# Fitting a nanobody to a bacterial PIN domain

The site on this bacterial PIN domain-containing protein mixes leucines and aromatic rings with charged and polar groups, spread over helices and loops. A nanobody covering it must bury nonpolar surface while finding partners for the polar groups it takes away from water.

Target sequence: MKFLLDSVICIDHFNGIDAATDFIRGEKESSLISVITRAEVLTGFGDDIPRDVFALLDALPHLPIERETADHAALLRQRYHWKLPDAFQAALALQYDCKLVTRNTKDFDPERHGFVIVPYRT

Starting nanobody: EVQLLESGGGLVQPGGSLRLSCAASGRSVLLYIIGWFRQAPGKGREFVATISLLNGRTYYGDSVKGRFTISRDNSKNTAYLQMNSLRAEDTAVYYCAALEPVYSSTLTLSNVEYWGQGTQVTVSS

A model of the two together, with the target as the first chain:
């Protein structure tokens, strides 16, 4: 099983939340990110981004966003009213048969959305 | 709402071939998993094959693996079931079924959201 990490999971890790760090360490060989996660994580740091942020992000495979991904994200956004970055994360998870790993339960409900995993609570 | 329209059923000799079509219409049908179940006389519905219109992933029931091929044409929102090397035990009503992959990645009899009306396939022995 492959895990697509939403940005909140990486952000929690860099904020020192042990549950996030434990998930990333325990599932590193099965974990991936998208360029959306990368951009959102980097946005949270100012001009001086620590080397260990790049070290983690660079160690994870990045799923590509292609034309077909954008078409699916548009349909998902129209149907489920997710913000466009969330719709892309969902589109990637569905396209590449991954579980989306997130704490965003406002938009992603694991009881309704079978592709979603909520790995911990804060 | 999604509507499913099956076609292509008929009478065929053992060893012959048929191609079934399931045309899907409705909002966002490209997101759906489309599949086939069949019901022989006096039997329950049996899983045959499934394809995701989204990512093209396919699964087959053991009794048809190697003989049946499921495919898609997303320009027509249609799934096709190519049935080769047909046998008398393939005689059944074939039902198209659909499920949004957002809810589950696996189409099962208990989670089908939409059913077609069915098309008869008869393999004369």
């Amino acid at each position: 099983m492959k895990f697509l990490l939403d940005s909140v999971i990486c952000i929690d890790h860099f904020n020192g939340i042990d549950a996030a760090t434990d998930f990333i360490r325990g599932e590193k060989e099965s974990s991936l990110i998208s360029v959306i996660t990368r951009a959102e994580v980097l946005t949270g740091f100012g001009d001086d981004i620590p080397r260990d942020v790049f070290a983690l992000l660079d160690a994870l495979p990045h799923l590509p966003i292609e034309r077909e991904t954008a078409d699916h994200a548009a349909l998902l956004r129209q149907r489920y009213h997710w913000k466009l970055p969330d719709a892309f994360q969902a589109a990637l998870a569905l396209q590449y048969d991954c579980k989306l790993v997130t704490r965003n339960t406002k938009d992603f409900d694991p009881e309704r959305h079978g592709f979603v995993i909520v790995p911990y609570r804060t | 709402e999604v509507q499913l329209l099956e076609s292509g059923g008929g009478l065929v000799q053992p060893g012959g071939s048929l191609r079934l079509s399931c045309a899907a219409s409705g909002r966002s049908v490209l997101l759906y998993i489309i599949g086939w179940f069949r019901q022989a006389p006096g039997k329950g519905r049996e899983f045959v094959a499934t394809i995701s219109l989204l990512n093209g992933r396919t699964y087959y029931g053991d009794s048809v693996k190697g003989r049946f091929t499921i495919s898609r044409d997303n320009s027509k929102n249609t799934a096709y079931l190519q049935m080769n090397s047909l046998r008398a035990e393939d005689t059944a009503v074939y039902y198209c079924a659909a499920l949004e992959p957002v809810y589950s990645s696996t189409l099962t009899l208990s989670n089908v959201e939409y059913w077609g009306q069915g098309t008869q396939v008869t393999v004369s022995s």

Every structure here, and every gain, loss or lack of change, is an estimate from computation rather than a measurement. Numbering is sequential along each chain, not by an antibody scheme. All replacements are in the binder, and each variant is compared with the incumbent, the best design so far.

## 1. R57T

Binder Arg57, in CDR2, lies against target Asp97 and forms a salt bridge with it. With threonine, the nanobody is a poorer predicted binder and is set aside. Its placement is uncertain, but a short, neutral side chain presumably cannot replace the charge pair.

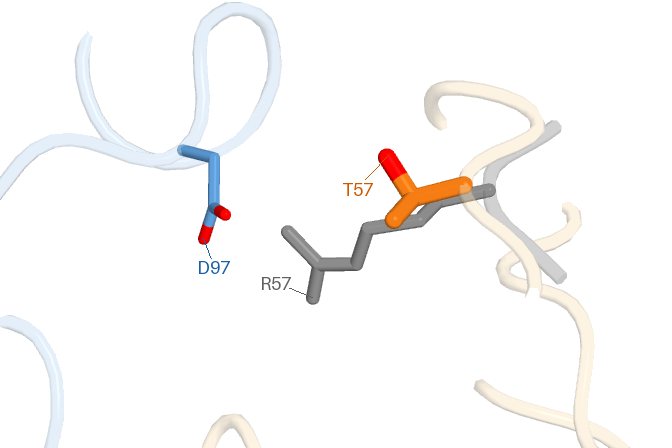
R57T near target Asp97, with the old side chain in gray, the new one in orange and target residues in blue. Here and below, any dashes link polar atoms that lie close in one sampled model; the text goes by what most predictions agree on, which may be fewer bonds.

## 2. L31D

Leu31, in CDR1, rests against target Leu75 and Leu76. The replacement is computed to be strongly unfavorable and is dropped. No reliable binding geometry emerges, probably because a carboxylate gives up water between these leucines and gets nothing back.

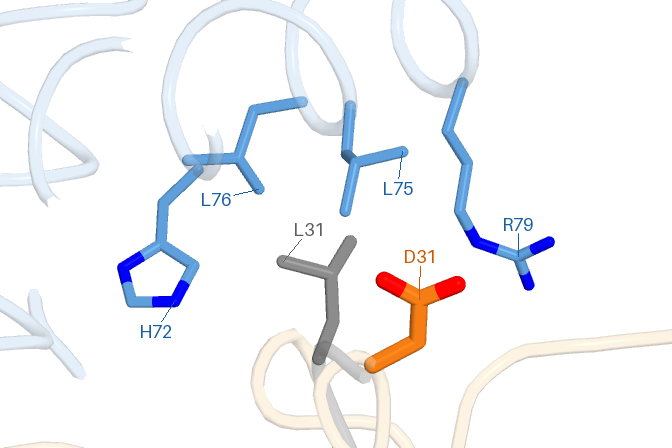
L31D laid onto the earlier design's pose, with target His72, Leu75, Leu76 and Arg79.

## 3. S28E and Y103V

Ser28, in CDR1, grazes target Leu75 and Arg79, while Tyr103, in CDR3, makes a backbone-to-backbone hydrogen bond with target Gly114. The pair is predicted to be harmful, and neither is kept. The complex is poorly defined. Valine retains the backbone groups, so the old contacts offer no clear explanation.

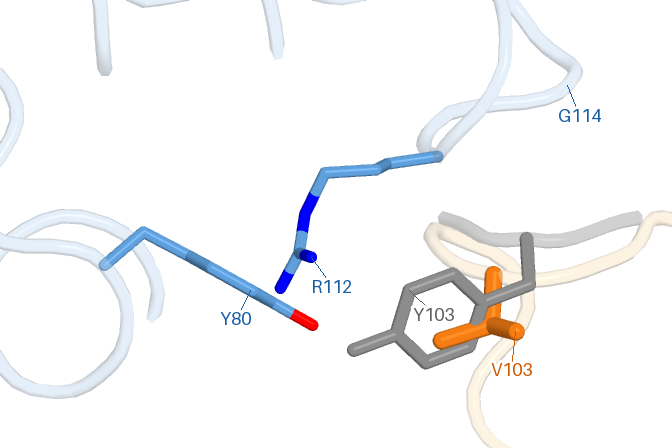
Y103V beside target Tyr80, Arg112 and Gly114.

## 4. L54F

Leu54, in CDR2, nestles against target His72, Leu94 and Gln95. The modelled interface deteriorates with phenylalanine, so leucine stays. Although the variant has no dependable pose, a rigid ring may simply be too bulky here.

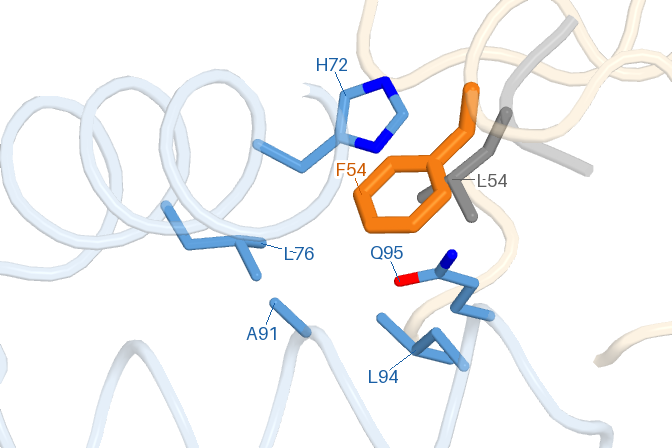
L54F among target His72, Leu76, Ala91, Leu94 and Gln95.

## 5. L54Y

Tyrosine now takes Leu54's place against target His72, Leu94 and Gln95. This variant is a much poorer predicted binder and is discarded. Its position is unresolved. Plausibly, the hydroxyl adds a cost of burial to the bulk of the ring.

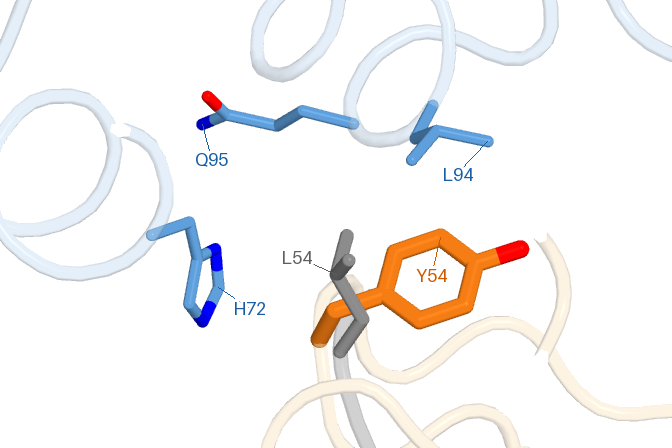
L54Y with target His72, Leu94 and Gln95.

## 6. L54M

Methionine offers an unbranched alternative to Leu54 beside target His72, Leu94 and Gln95. It is predicted to be harmless but no better, and the incumbent stands. Met54 keeps His72 and Leu94 but loses Gln95, whose backbone gains a hydrogen bond from binder Asn55. A flexible nonpolar chain seems to fit where rings do not.

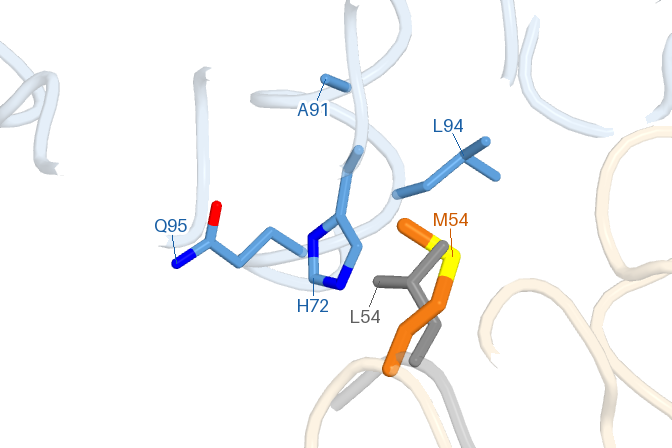
L54M among target His72, Ala91, Leu94 and Gln95.

## 7. R57H

Histidine replaces Arg57, the salt-bridge partner of target Asp97. The change is computed to be unfavorable, and arginine remains. The model cannot place this variant with confidence. Shorter and mostly uncharged, histidine likely shares threonine's lack of reach and positive charge.

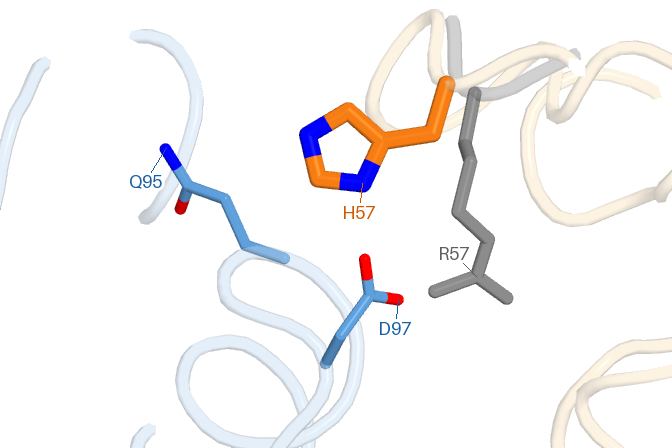
R57H near target Gln95 and Asp97.

## 8. P101S and V102Q

In CDR3, Pro101 brushes target Leu94. Val102 contacts target Tyr80, His113 and Phe115, and its backbone hydrogen-bonds to that of Gly114. The pair is computed to be neutral and is not adopted.

Ser101 still only brushes Leu94. Gln102 hydrogen-bonds to Tyr80 and His113, leans on Leu94, His113 and Phe115, and makes backbone bonds with both Gly114 and Phe115. The added bonds may only repay the cost of stripping water from an amide, though losing proline could also mask a gain.

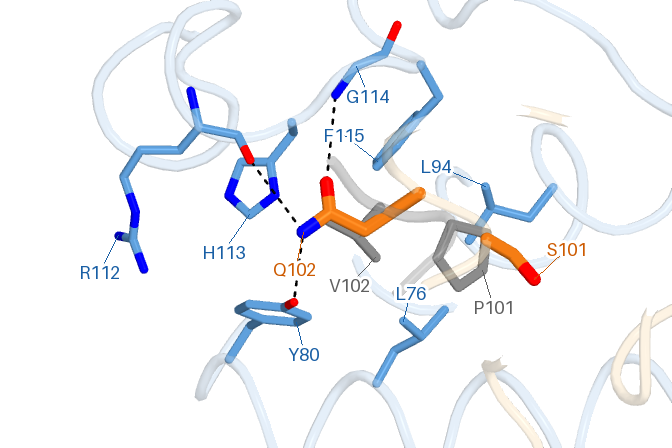
P101S and V102Q with target Tyr80, Leu94, His113, Gly114 and Phe115.

## 9. R27S and Y32E

Both CDR1 residues make only light contact, Arg27 with target Gln78 and Arg79, and Tyr32 with Arg79. The modelled interface deteriorates sharply, and both replacements are dropped. No trustworthy pose remains. Such faint contacts do not explain the loss, which could come from either change.

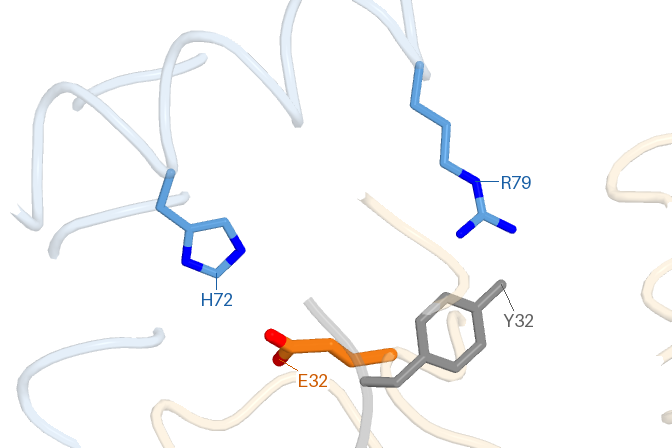
Y32E near target His72 and Arg79.

## 10. E100D

Glu100, in CDR3, lies along target Arg79, forms a salt bridge with it and hydrogen-bonds to target Tyr80. The aspartate variant is a better predicted binder and becomes the incumbent.

Asp100 keeps both polar interactions while shedding the packing against Arg79. Binder Val102 now reaches target Trp82, and binder Glu113 gains its own salt bridge to Arg79. The shorter acid may let the loop settle closer while holding the same partners.

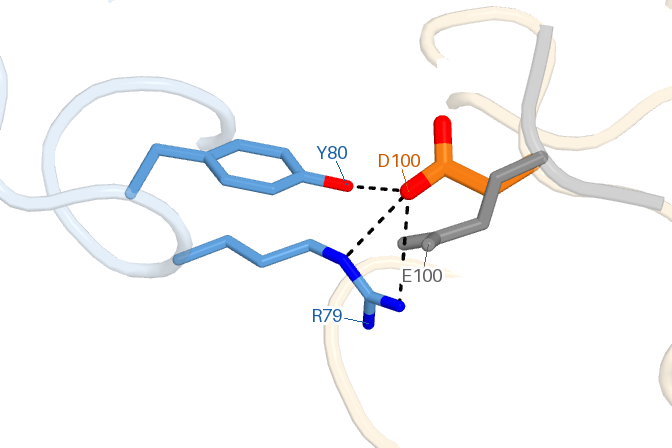
E100D with target Arg79 and Tyr80.

## 11. D100A and Y103S

Asp100 engages target Arg79 and Tyr80, while Tyr103 now only skims target Arg79, Tyr80, Arg112 and Gly114. Together the replacements are predicted to be very harmful, and the incumbent stays. The binding mode is uncertain. Losing the carboxylate is a plausible cause, but its effect cannot be separated from losing the ring.

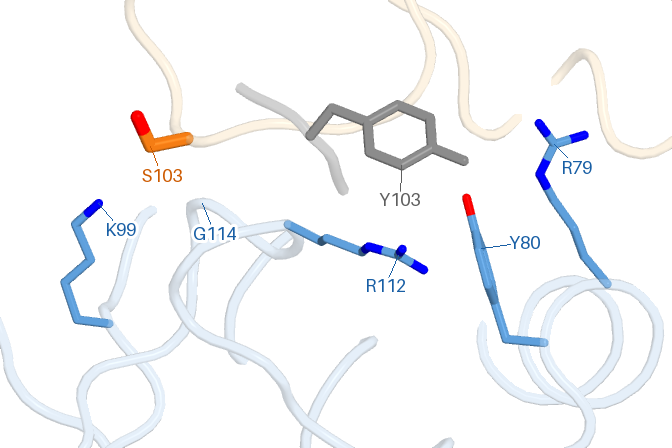
Y103S laid onto the earlier design's pose, with target Arg79, Tyr80, Lys99, Arg112 and Gly114.

## 12. S28G

Glycine removes the side chain of Ser28, which grazes target Leu75 and Arg79. The modelled interface is about as good as before, so serine is retained. Gly28 has no persistent target contact, while binder Leu30 moves against Leu75. Serine apparently contributes little.

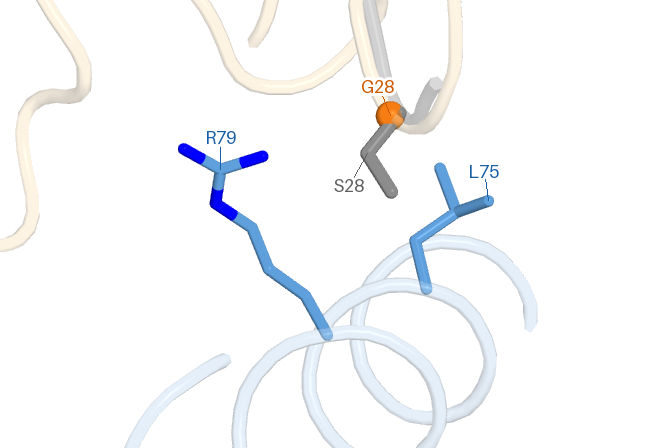
S28G near target Leu75 and Arg79.

## 13. L31F

In the incumbent, Leu31 touches target His72, Leu75 and Leu76. Phenylalanine is computed to be neutral and is not carried forward. The ring keeps His72 and Leu75 and trades Leu76 for Asp71, while binder Asn55 loses its hydrogen bond to the Leu94 backbone and its contact with Gln95. The larger hydrophobe seems tolerated, with gains and losses cancelling.

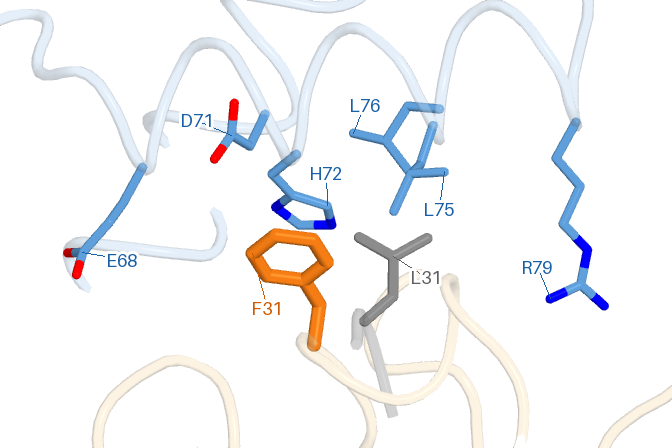
L31F with target Asp71, His72, Leu75 and Leu76.

## 14. D100I

Isoleucine replaces Asp100, which holds the salt bridge to target Arg79 and the hydrogen bond to Tyr80. The result is a far poorer predicted binder, and aspartate stays. No convincing pose is found. Isoleucine can make neither interaction, and with no accompanying change, this points more directly to a need for the acid.

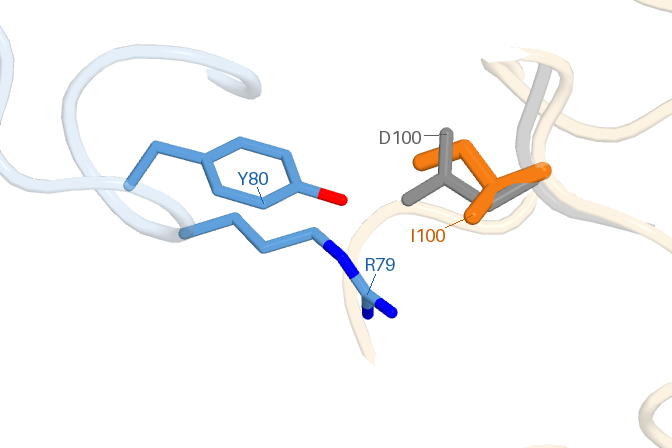
D100I laid onto the earlier design's pose, with target Arg79 and Tyr80.

## 15. S28F

Phenylalanine puts a ring where Ser28 makes glancing contact with target Leu75 and Arg79. The replacement is predicted to be helpful, giving a new incumbent.

Phe28 lies against Leu75, Gln78 and Arg79. Binder Tyr32 also settles onto Arg79, and binder Asn55 hydrogen-bonds to the Gln95 backbone. The ring probably covers helix surface that serine and glycine leave exposed, including the nonpolar stems of the glutamine and arginine.

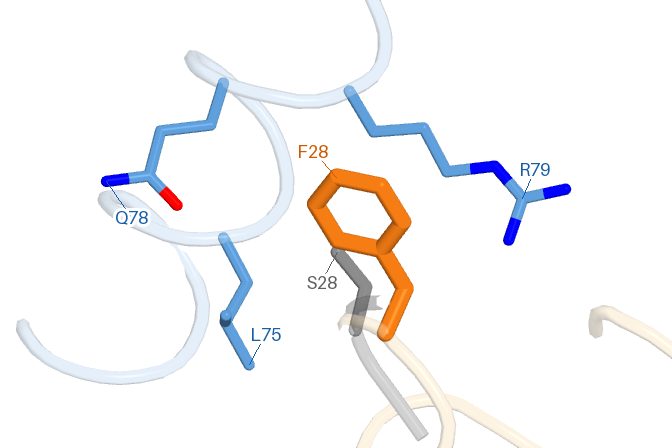
S28F with target Leu75, Gln78 and Arg79.

## 16. L30I and P101V

Leu30, in CDR1, has only marginal contact with target Leu75 in the incumbent, and Pro101 rests on target Leu94. The modelled interface improves, and both replacements are carried forward.

Ile30 sits firmly against Leu75, which binder Leu31 gives up, and Val101 maintains the Leu94 contact. These β-branched side chains may fit the leucines better or steady their loops, but neither can be credited alone.

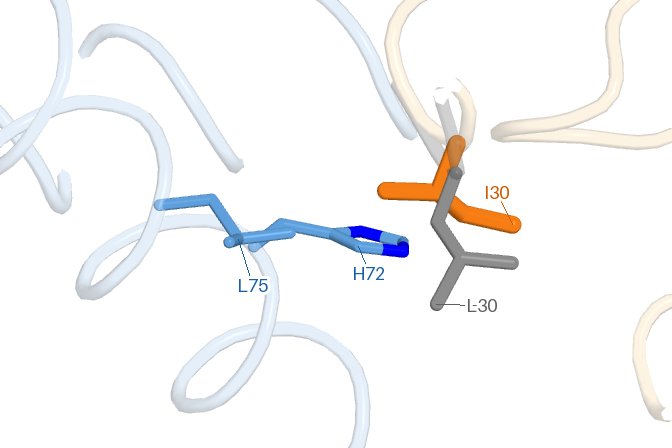
L30I near target His72 and Leu75.

## 17. Y32L and L54E

Tyr32 now lies on target Arg79 and hydrogen-bonds to it, while Leu54 contacts target His72, Leu94 and Gln95. The combination is computed to be strongly unfavorable, leaving the incumbent in place. The pose is unreliable. Leucine cannot supply tyrosine's hydrogen bond, and glutamate brings charge beside Leu94, so either or both may be responsible.

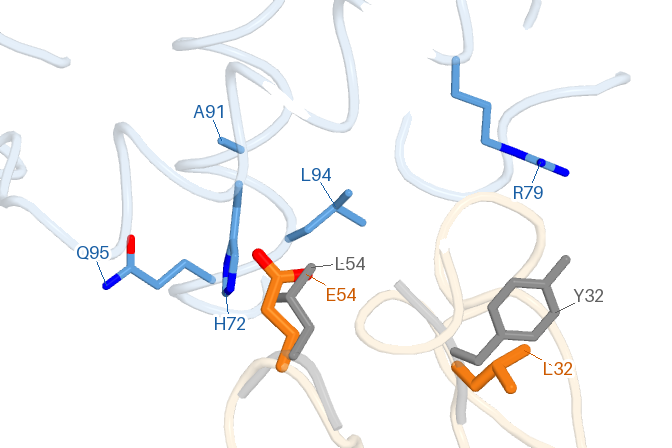
Y32L and L54E with target His72, Arg79, Ala91, Leu94 and Gln95.

## What this target wants

The best design carries S28F, L30I, E100D and P101V. It is a far better predicted binder than the starting nanobody, and its interface is modelled with confidence.

Final nanobody: EVQLLESGGGLVQPGGSLRLSCAASGRFVILYIIGWFRQAPGKGREFVATISLLNGRTYYGDSVKGRFTISRDNSKNTAYLQMNSLRAEDTAVYYCAALDVVYSSTLTLSNVEYWGQGTQVTVSS

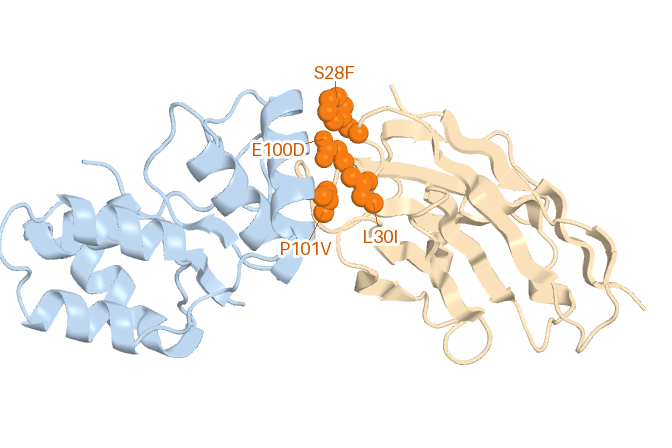
The final complex, with the target in pale blue, the binder in pale orange and side chains that differ from the start as orange spheres.

The predictions favor complementary charges at binder positions 100 and 57: an acid, preferably aspartate, for target Arg79 and Tyr80, and arginine for target Asp97. Binder Tyr32 adds a ring and a hydrogen bond at Arg79.

Around these, they favor nonpolar cover. An aromatic ring at 28 spans target Leu75, Gln78 and Arg79, while binder Ile30 and Leu31 meet Leu75 and Leu76. Position 54 suits leucine or methionine against His72 and Leu94, a leucine also reached by binder Val101 and, through its backbone, by Asn55. Binder Val102 contacts target Tyr80, His113 and Phe115, and the backbones of 102 and 103 bond to Gly114.

The predictions argue against aspartate at 31, aromatic rings at 54, and losing the charge at 57 or 100. Replacing Tyr32 or Tyr103 also looks risky, although each is tested only alongside another change.